# A minibinder against Thoeris protein ThsB

The target was the Thoeris protein ThsB TIR-like domain-containing protein from Pseudomonadota.

Target sequence: MRALWRQKGEKMAKTRVFTSFDFDHDEDLRNLLVGQSKNQDSPFELADWSVKEHMTGDWKAKVRTRIRSAQQVIIICGEYTHTATGVSAELDIAKEEKKPYFLLWGRSSKTCMKPVSALAQDKIYKWTWDNLKSLIGGAR

Starting binder: VNSREERAAEIEAELARLRRQMRGLQEMAEGFPEGSEMRKFADRAMREVAEDMRALQEELEALQ

A model of the two together, with the target as the first chain:
């Protein structure tokens, strides 16, 4: 599987990304990714998603709509992601919708966990700026 | 139940949530080398959280 980006220096339209994370423990990691998306040379933009949507009753339908409109899904993995049923549900939706996804190692000095719905072969990738740009480009 | 009191409680809960996020970002930034790109991204995230906290604090003060 090759990156969709073609040439060094040529810009395509920014990749729209849906981000799944453990709301109870890893909201700081989501904020880090938001900051990266705002960088001038960022190859991606985040789908608009407010915290309040997780608090409404029909949240899975809202998440599915967001994932359908996104081109990729990023799963941020922290210390407790295996207990985050919302993340596991969002990954299941991404798989049902046939969306490309990848997992990020969110805390470099900690053991980070996959959501229970992840496949055994799903890798958790190192989170650096260069690696994130390569992953968005399809280098995985 | 007073809607002003309900909004104030809502704001205080949100501020507590943002303080937890700020602490996490501070710890994360300390783990990145000074001057690194990841340190710069953590610092940006902290500034944005601080702006959100400031706006909520101003709203809370106006309700009191």
């Amino acid at each position: 599987m090759r990156a969709l980006w073609r040439q060094k220096g040529e810009k395509m339209a920014k990749t729209r990304v849906f981000t799944s994370f453990d709301f109870d423990h890893d909201e700081d990691l989501r904020n880090l990714l938001v900051g990266q998306s705002k960088n001038q040379d960022s190859p991606f933009e985040l789908a608009d998603w407010s915290v309040k949507e997780h608090m409404t009753g029909d949240w899975k339908a809202k998440v599915r709509t967001r994932i359908r409109s996104a081109q990729q899904v990023i799963i941020i993995c922290g210390e407790y992601t295996h207990t985050a049923t919302g993340v596991s549900a969002e990954l299941d939706i991404a798989k049902e919708e046939k969306k490309p996804y990848f997992l990020l190692w969110g805390r470099s000095s900690k053991t980070c966990m996959k959501p229970v719905s992840a496949l055994a072969q799903d890798k958790i990738y190192k989170w650096t700026w260069d690696n994130l740009k390569s992953l968005i480009g399809g280098a995985r | 139940v007073n809607s002003r009191e309900e909004r104030a409680a809502e704001i205080e809960a949100e501020l507590a949530r943002l303080r937890r996020q700020m602490r996490g970002l501070q710890e994360m930034a300390e783990g990145f080398p000074e001057g690194s790109e990841m340190r710069k991204f953590a610092d940006r995230a902290m500034r944005e959280v601080a702006e959100d906290m400031r706006a909520l604090q101003e709203e809370l003060e106006a309700l009191q």

All structures and binding effects described here were computed rather than measured.

## The two binder helices facing the target

F41N+A45I, both in binder helix 2, was predicted to bind far more weakly than the starting design. F41 had rested against target Q36, N39 and W129, while A45 had only grazed target N31 and L32. The variant could not be placed reliably on the target, so lost aromatic packing and crowding by isoleucine were both possible causes.

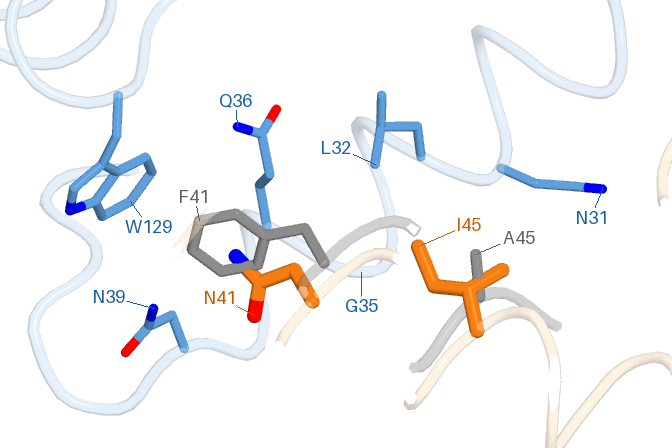
F41N+A45I beside target N31, L32, Q36, N39 and W129, with old side chains gray, new ones orange and target residues blue. In every panel, a dashed line is a polar contact in that particular model; the discussion ignores those that don't recur across predictions.

R17W+V49E was computed to be strongly unfavorable. In helix 1, R17 had formed a salt bridge with target E27, which tryptophan cannot make. In helix 2, glutamate brought a negative charge where V49 had brushed target N31. No dependable binding arrangement emerged, and neither mutation could be singled out.

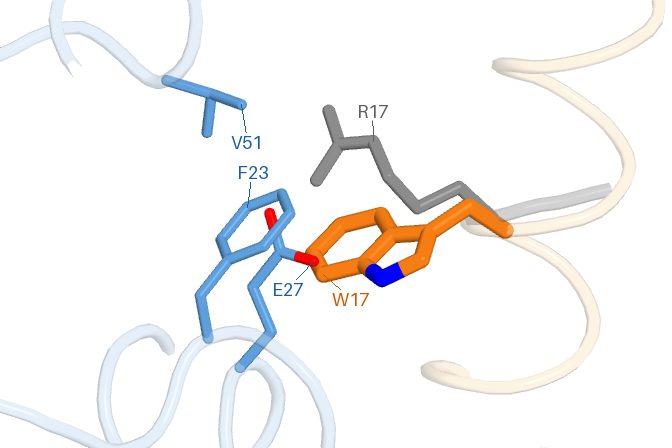
R17W laid onto the earlier design's pose, near target F23, E27 and V51.

The predicted effect of M28Y+F41Q was large and negative. M28, in helix 1, had lain against target L29 and L32, where a rigid ring may have fitted poorly. Glutamine also removed the binder's aromatic contact with target W129, but the modelled complex was too uncertain to separate these explanations.

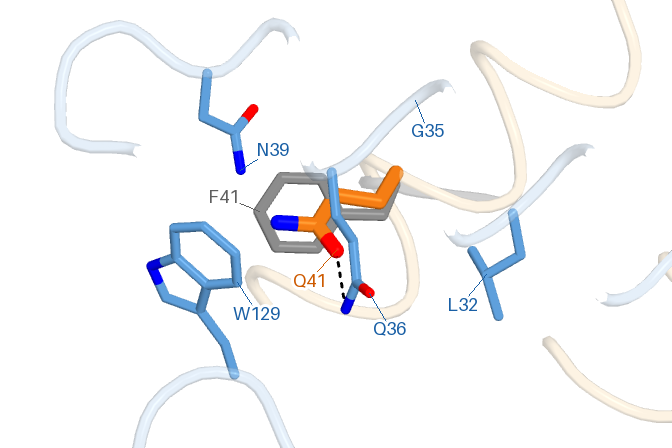
F41Q with target L32, G35, Q36, N39 and W129.

R44I+E48H, in helix 2, was much less likely to bind, by the model. R44's hydrogen bond to the backbone of target G35 and E48's salt bridge with target K38 both gave way to simple packing. A new hydrogen bond from binder K40 to target N39 apparently did not compensate.

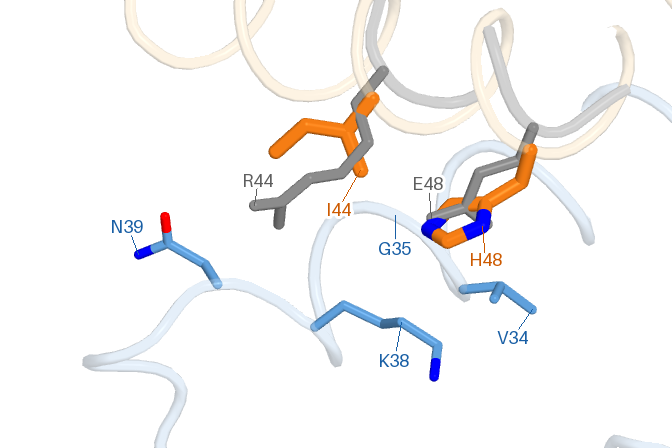
R44I+E48H alongside target V34, G35, K38 and N39.

Q21R, in helix 1, was predicted to be highly deleterious. Glutamine had hydrogen-bonded to target E27 and N31. Although arginine might seem a natural partner for that glutamate, no credible pose was found, suggesting that its long side chain did not suit the site.

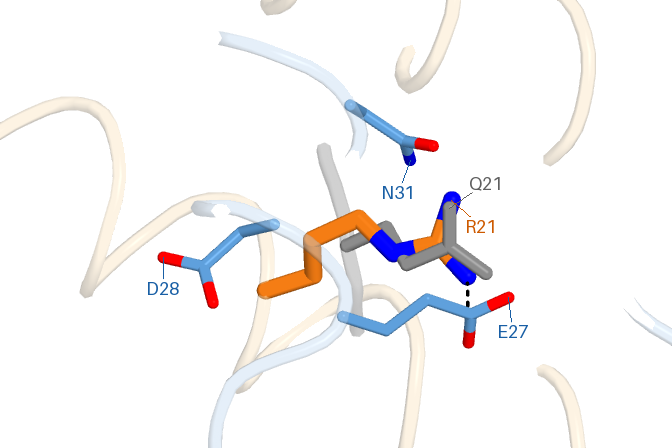
Q21R facing target E27, D28 and N31.

M38K, in helix 2, was predicted to bind much more weakly. Methionine had nestled against target W127 and T128. The variant's placement was uncertain, but burying a charge in place of that nonpolar contact was probably costly.

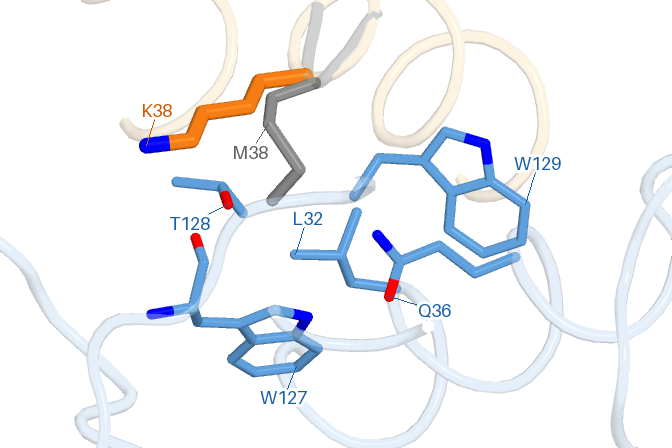
M38K superimposed on the earlier design's pose, among target L32, Q36, W127, T128 and W129.

L25V+F41Y was computed to be very unfavorable. Valine shortened the helix 1 side chain that had met target D28, and tyrosine added a hydroxyl to the ring beside target Q36, N39 and W129. Without a trustworthy structure, the cause remained unresolved.

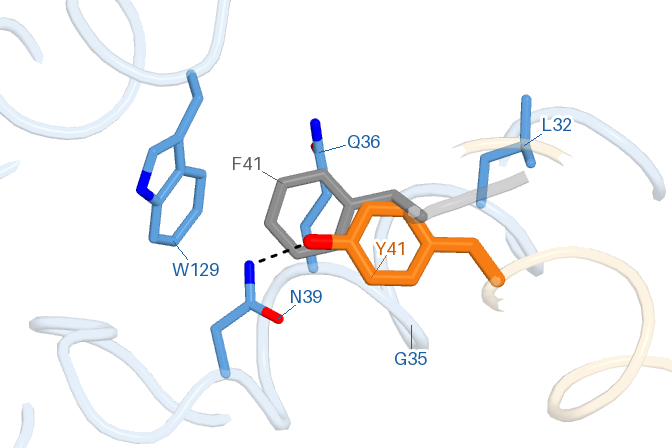
F41Y next to target L32, G35, Q36, N39 and W129.

## Helix 1 and the target's E27 to L32 stretch

R17K+G24N had a strongly negative predicted effect. Lysine kept the charge used in the salt bridge with target E27, though with less reach, while asparagine added a side chain where glycine had scarcely met target D28. The model could not position this variant with confidence, and the starting binder remained the best design so far.

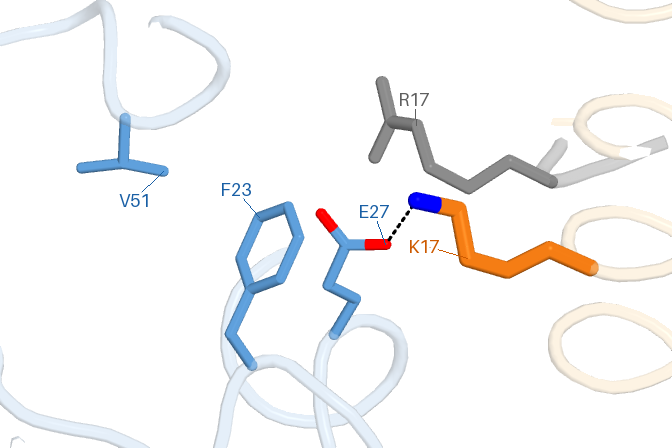
R17K near target F23, E27 and V51.

M28L was predicted to bind more tightly and became the best design so far. Leucine kept the contact with target L29, while binder loop residue F32 took over the packing against target L32. Binder R44 lost its hydrogen bond to target G35. A compact, branched hydrophobic side chain may have suited this leucine patch better than flexible methionine.

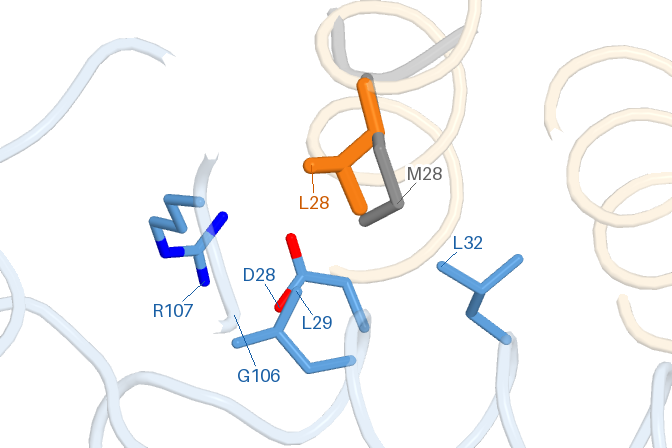
M28L among target D28, L29, L32, G106 and R107.

Built on the M28L design, R17Y+L28K was far less likely to bind, by the model. Tyrosine could not keep the salt bridge with target E27, and lysine put a charge where leucine had touched target L29. Either could have contributed, though no reliable complex was available to show how.

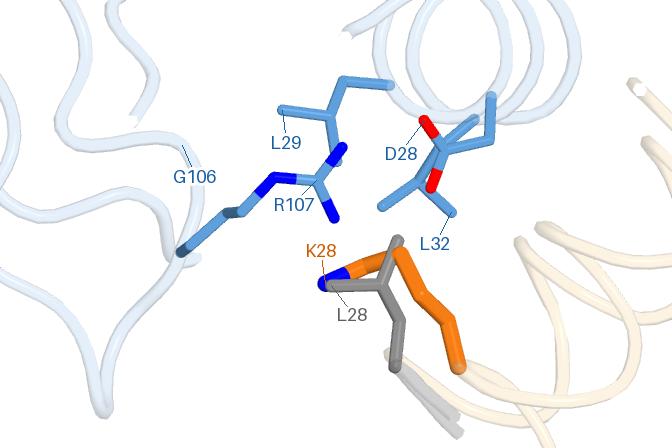
L28K with target D28, L29, L32, G106 and R107.

G24N alone, also on the M28L design, was predicted to be strongly deleterious. Asparagine made fuller contact with target D28 than glycine had, and binder R44 regained its hydrogen bond to target G35. These contacts did not explain the decline.

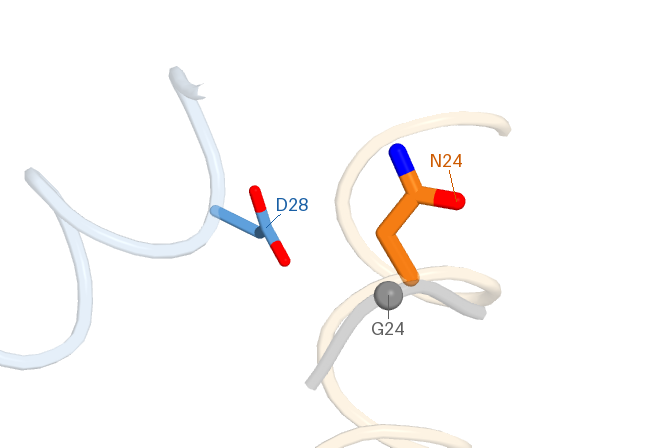
G24N opposite target D28.

## The target's W129 patch and acidic edge

For M38L, the predicted effect was sharply negative. Leucine preserved the hydrophobic character of the side chain against target W127 and T128, yet the variant had no convincing pose. Together with M38K, this suggested that methionine's length and unbranched shape mattered here.

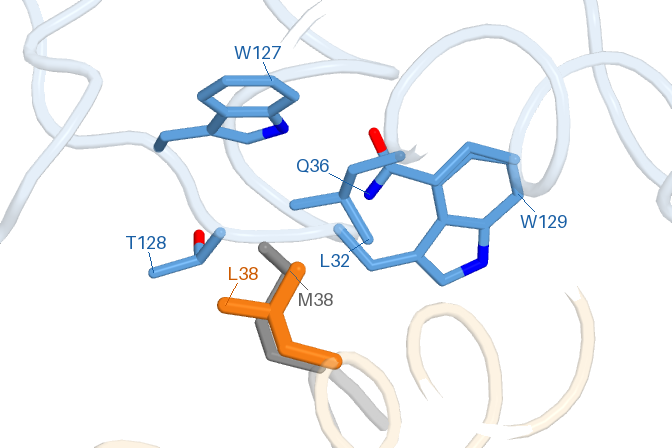
M38L beside target L32, Q36, W127, T128 and W129.

Q21N+E37I was predicted to be beneficial, and both mutations joined M28L in the best design so far. The shorter N21 still hydrogen-bonded to target E27 but no longer to N31. In helix 2, I37 lay against target W129 as glutamate had. Binder M38 also reached that tryptophan, R44 recovered its bond to target G35, and F32 left target L32. A more hydrophobic setting for the tryptophan may have helped, as may removing a negative charge that had started near target D130, but neither mutation was tested alone.

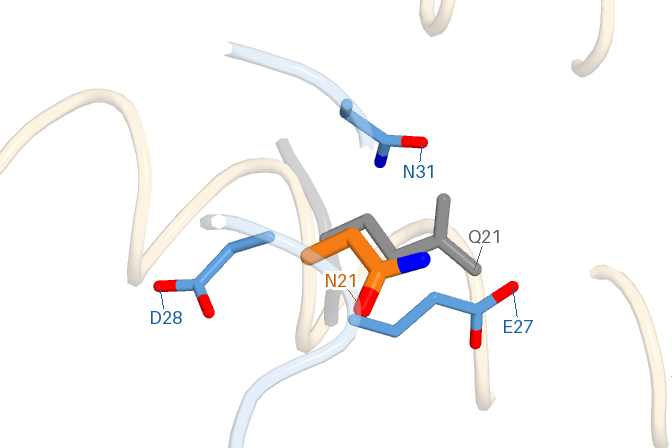
Q21N with target E27, D28 and N31.

Against that design, G24R+M38L was predicted to bind far more weakly. Unlike glycine, R24 formed a salt bridge with target D28, although it also approached the positive target R107. L38 lost methionine's packing against target W127, T128 and W129 and only skimmed L32 and Q36. Binder K40 gained a hydrogen bond to target N39, but the new polar contacts apparently could not offset the costs.

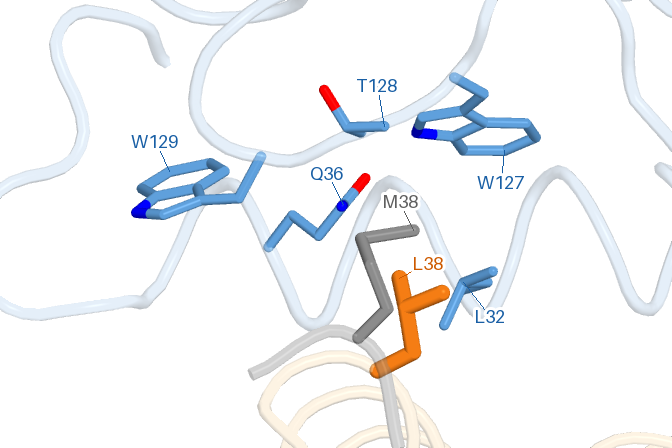
M38L, from G24R+M38L, near target L32, Q36, W127, T128 and W129.

## The target's L32 to N39 stretch

F41G+R44T was computed to be favorable and was carried forward. Glycine gave up the ring's packing against target Q36, N39 and W129, and threonine traded arginine's hydrogen bond for a close fit against target G35 and K38. The backbones of binder I37 and M38 now hydrogen-bonded to target N39 and Q36, respectively. Binder F32 returned to target L32, while A45 lost contact with target N31. Together, the smaller residues may have let helix 2 settle closer.

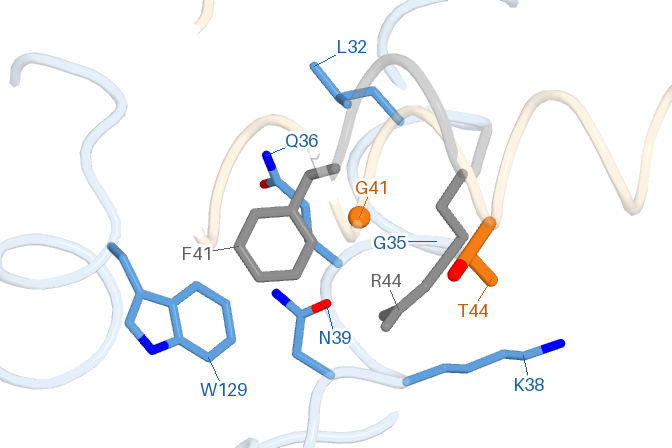
F41G+R44T alongside target L32, G35, Q36, K38, N39 and W129.

L25M+M38S was much less likely to bind than the best design so far, by the model. M25 kept leucine's contacts with target D28 and N31 but lost L32. S38 retained the backbone hydrogen bond to target Q36 but none of the packing against Q36, W127, T128 and W129. These losses seemed to outweigh new contacts from binder N21 to target D28 and from binder L28 and A42 to target L32.

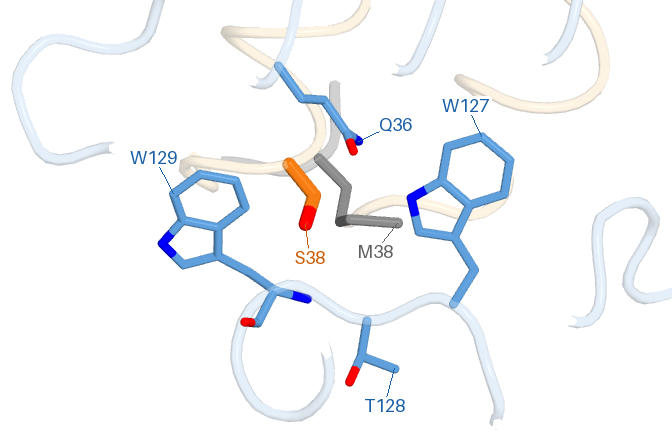
M38S facing target Q36, W127, T128 and W129.

## The interface as a whole

The best design overall carried Q21N+M28L+E37I+F41G+R44T. It had a confidently modelled interface and was predicted to bind far more tightly than the start.

Final binder: VNSREERAAEIEAELARLRRNMRGLQELAEGFPEGSIMRKGADTAMREVAEDMRALQEELEALQ

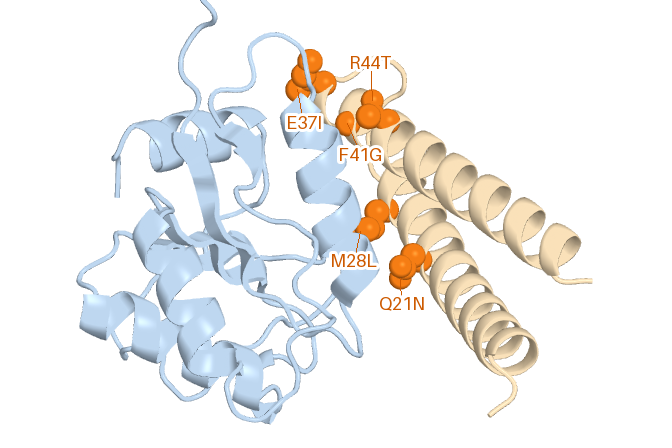
The final complex, with the target pale blue, the binder pale orange and side chains that differ from the start as orange spheres.

On binder helix 1, the predictions favored arginine at 17 and a neutral amide at 21, both engaging target E27. They also favored glycine at 24, with leucines at 25 and 28 and the loop's F32 covering the surface around target L29 and L32.

On helix 2, the clearest preference was methionine at 38, against target Q36 and W127 to W129. The best design also had hydrophobic I37 beside target W129, small residues at both 41 and 44, and E48 paired with target K38. Those choices, like the ones at 17 and 25, were tested only in double mutants.

The predictions argued against arginine at 21, added bulk at 24 and replacing M38, even with leucine. Variants that put lysine or tyrosine at 28, or disturbed either salt bridge, also fared poorly, though each carried a second mutation.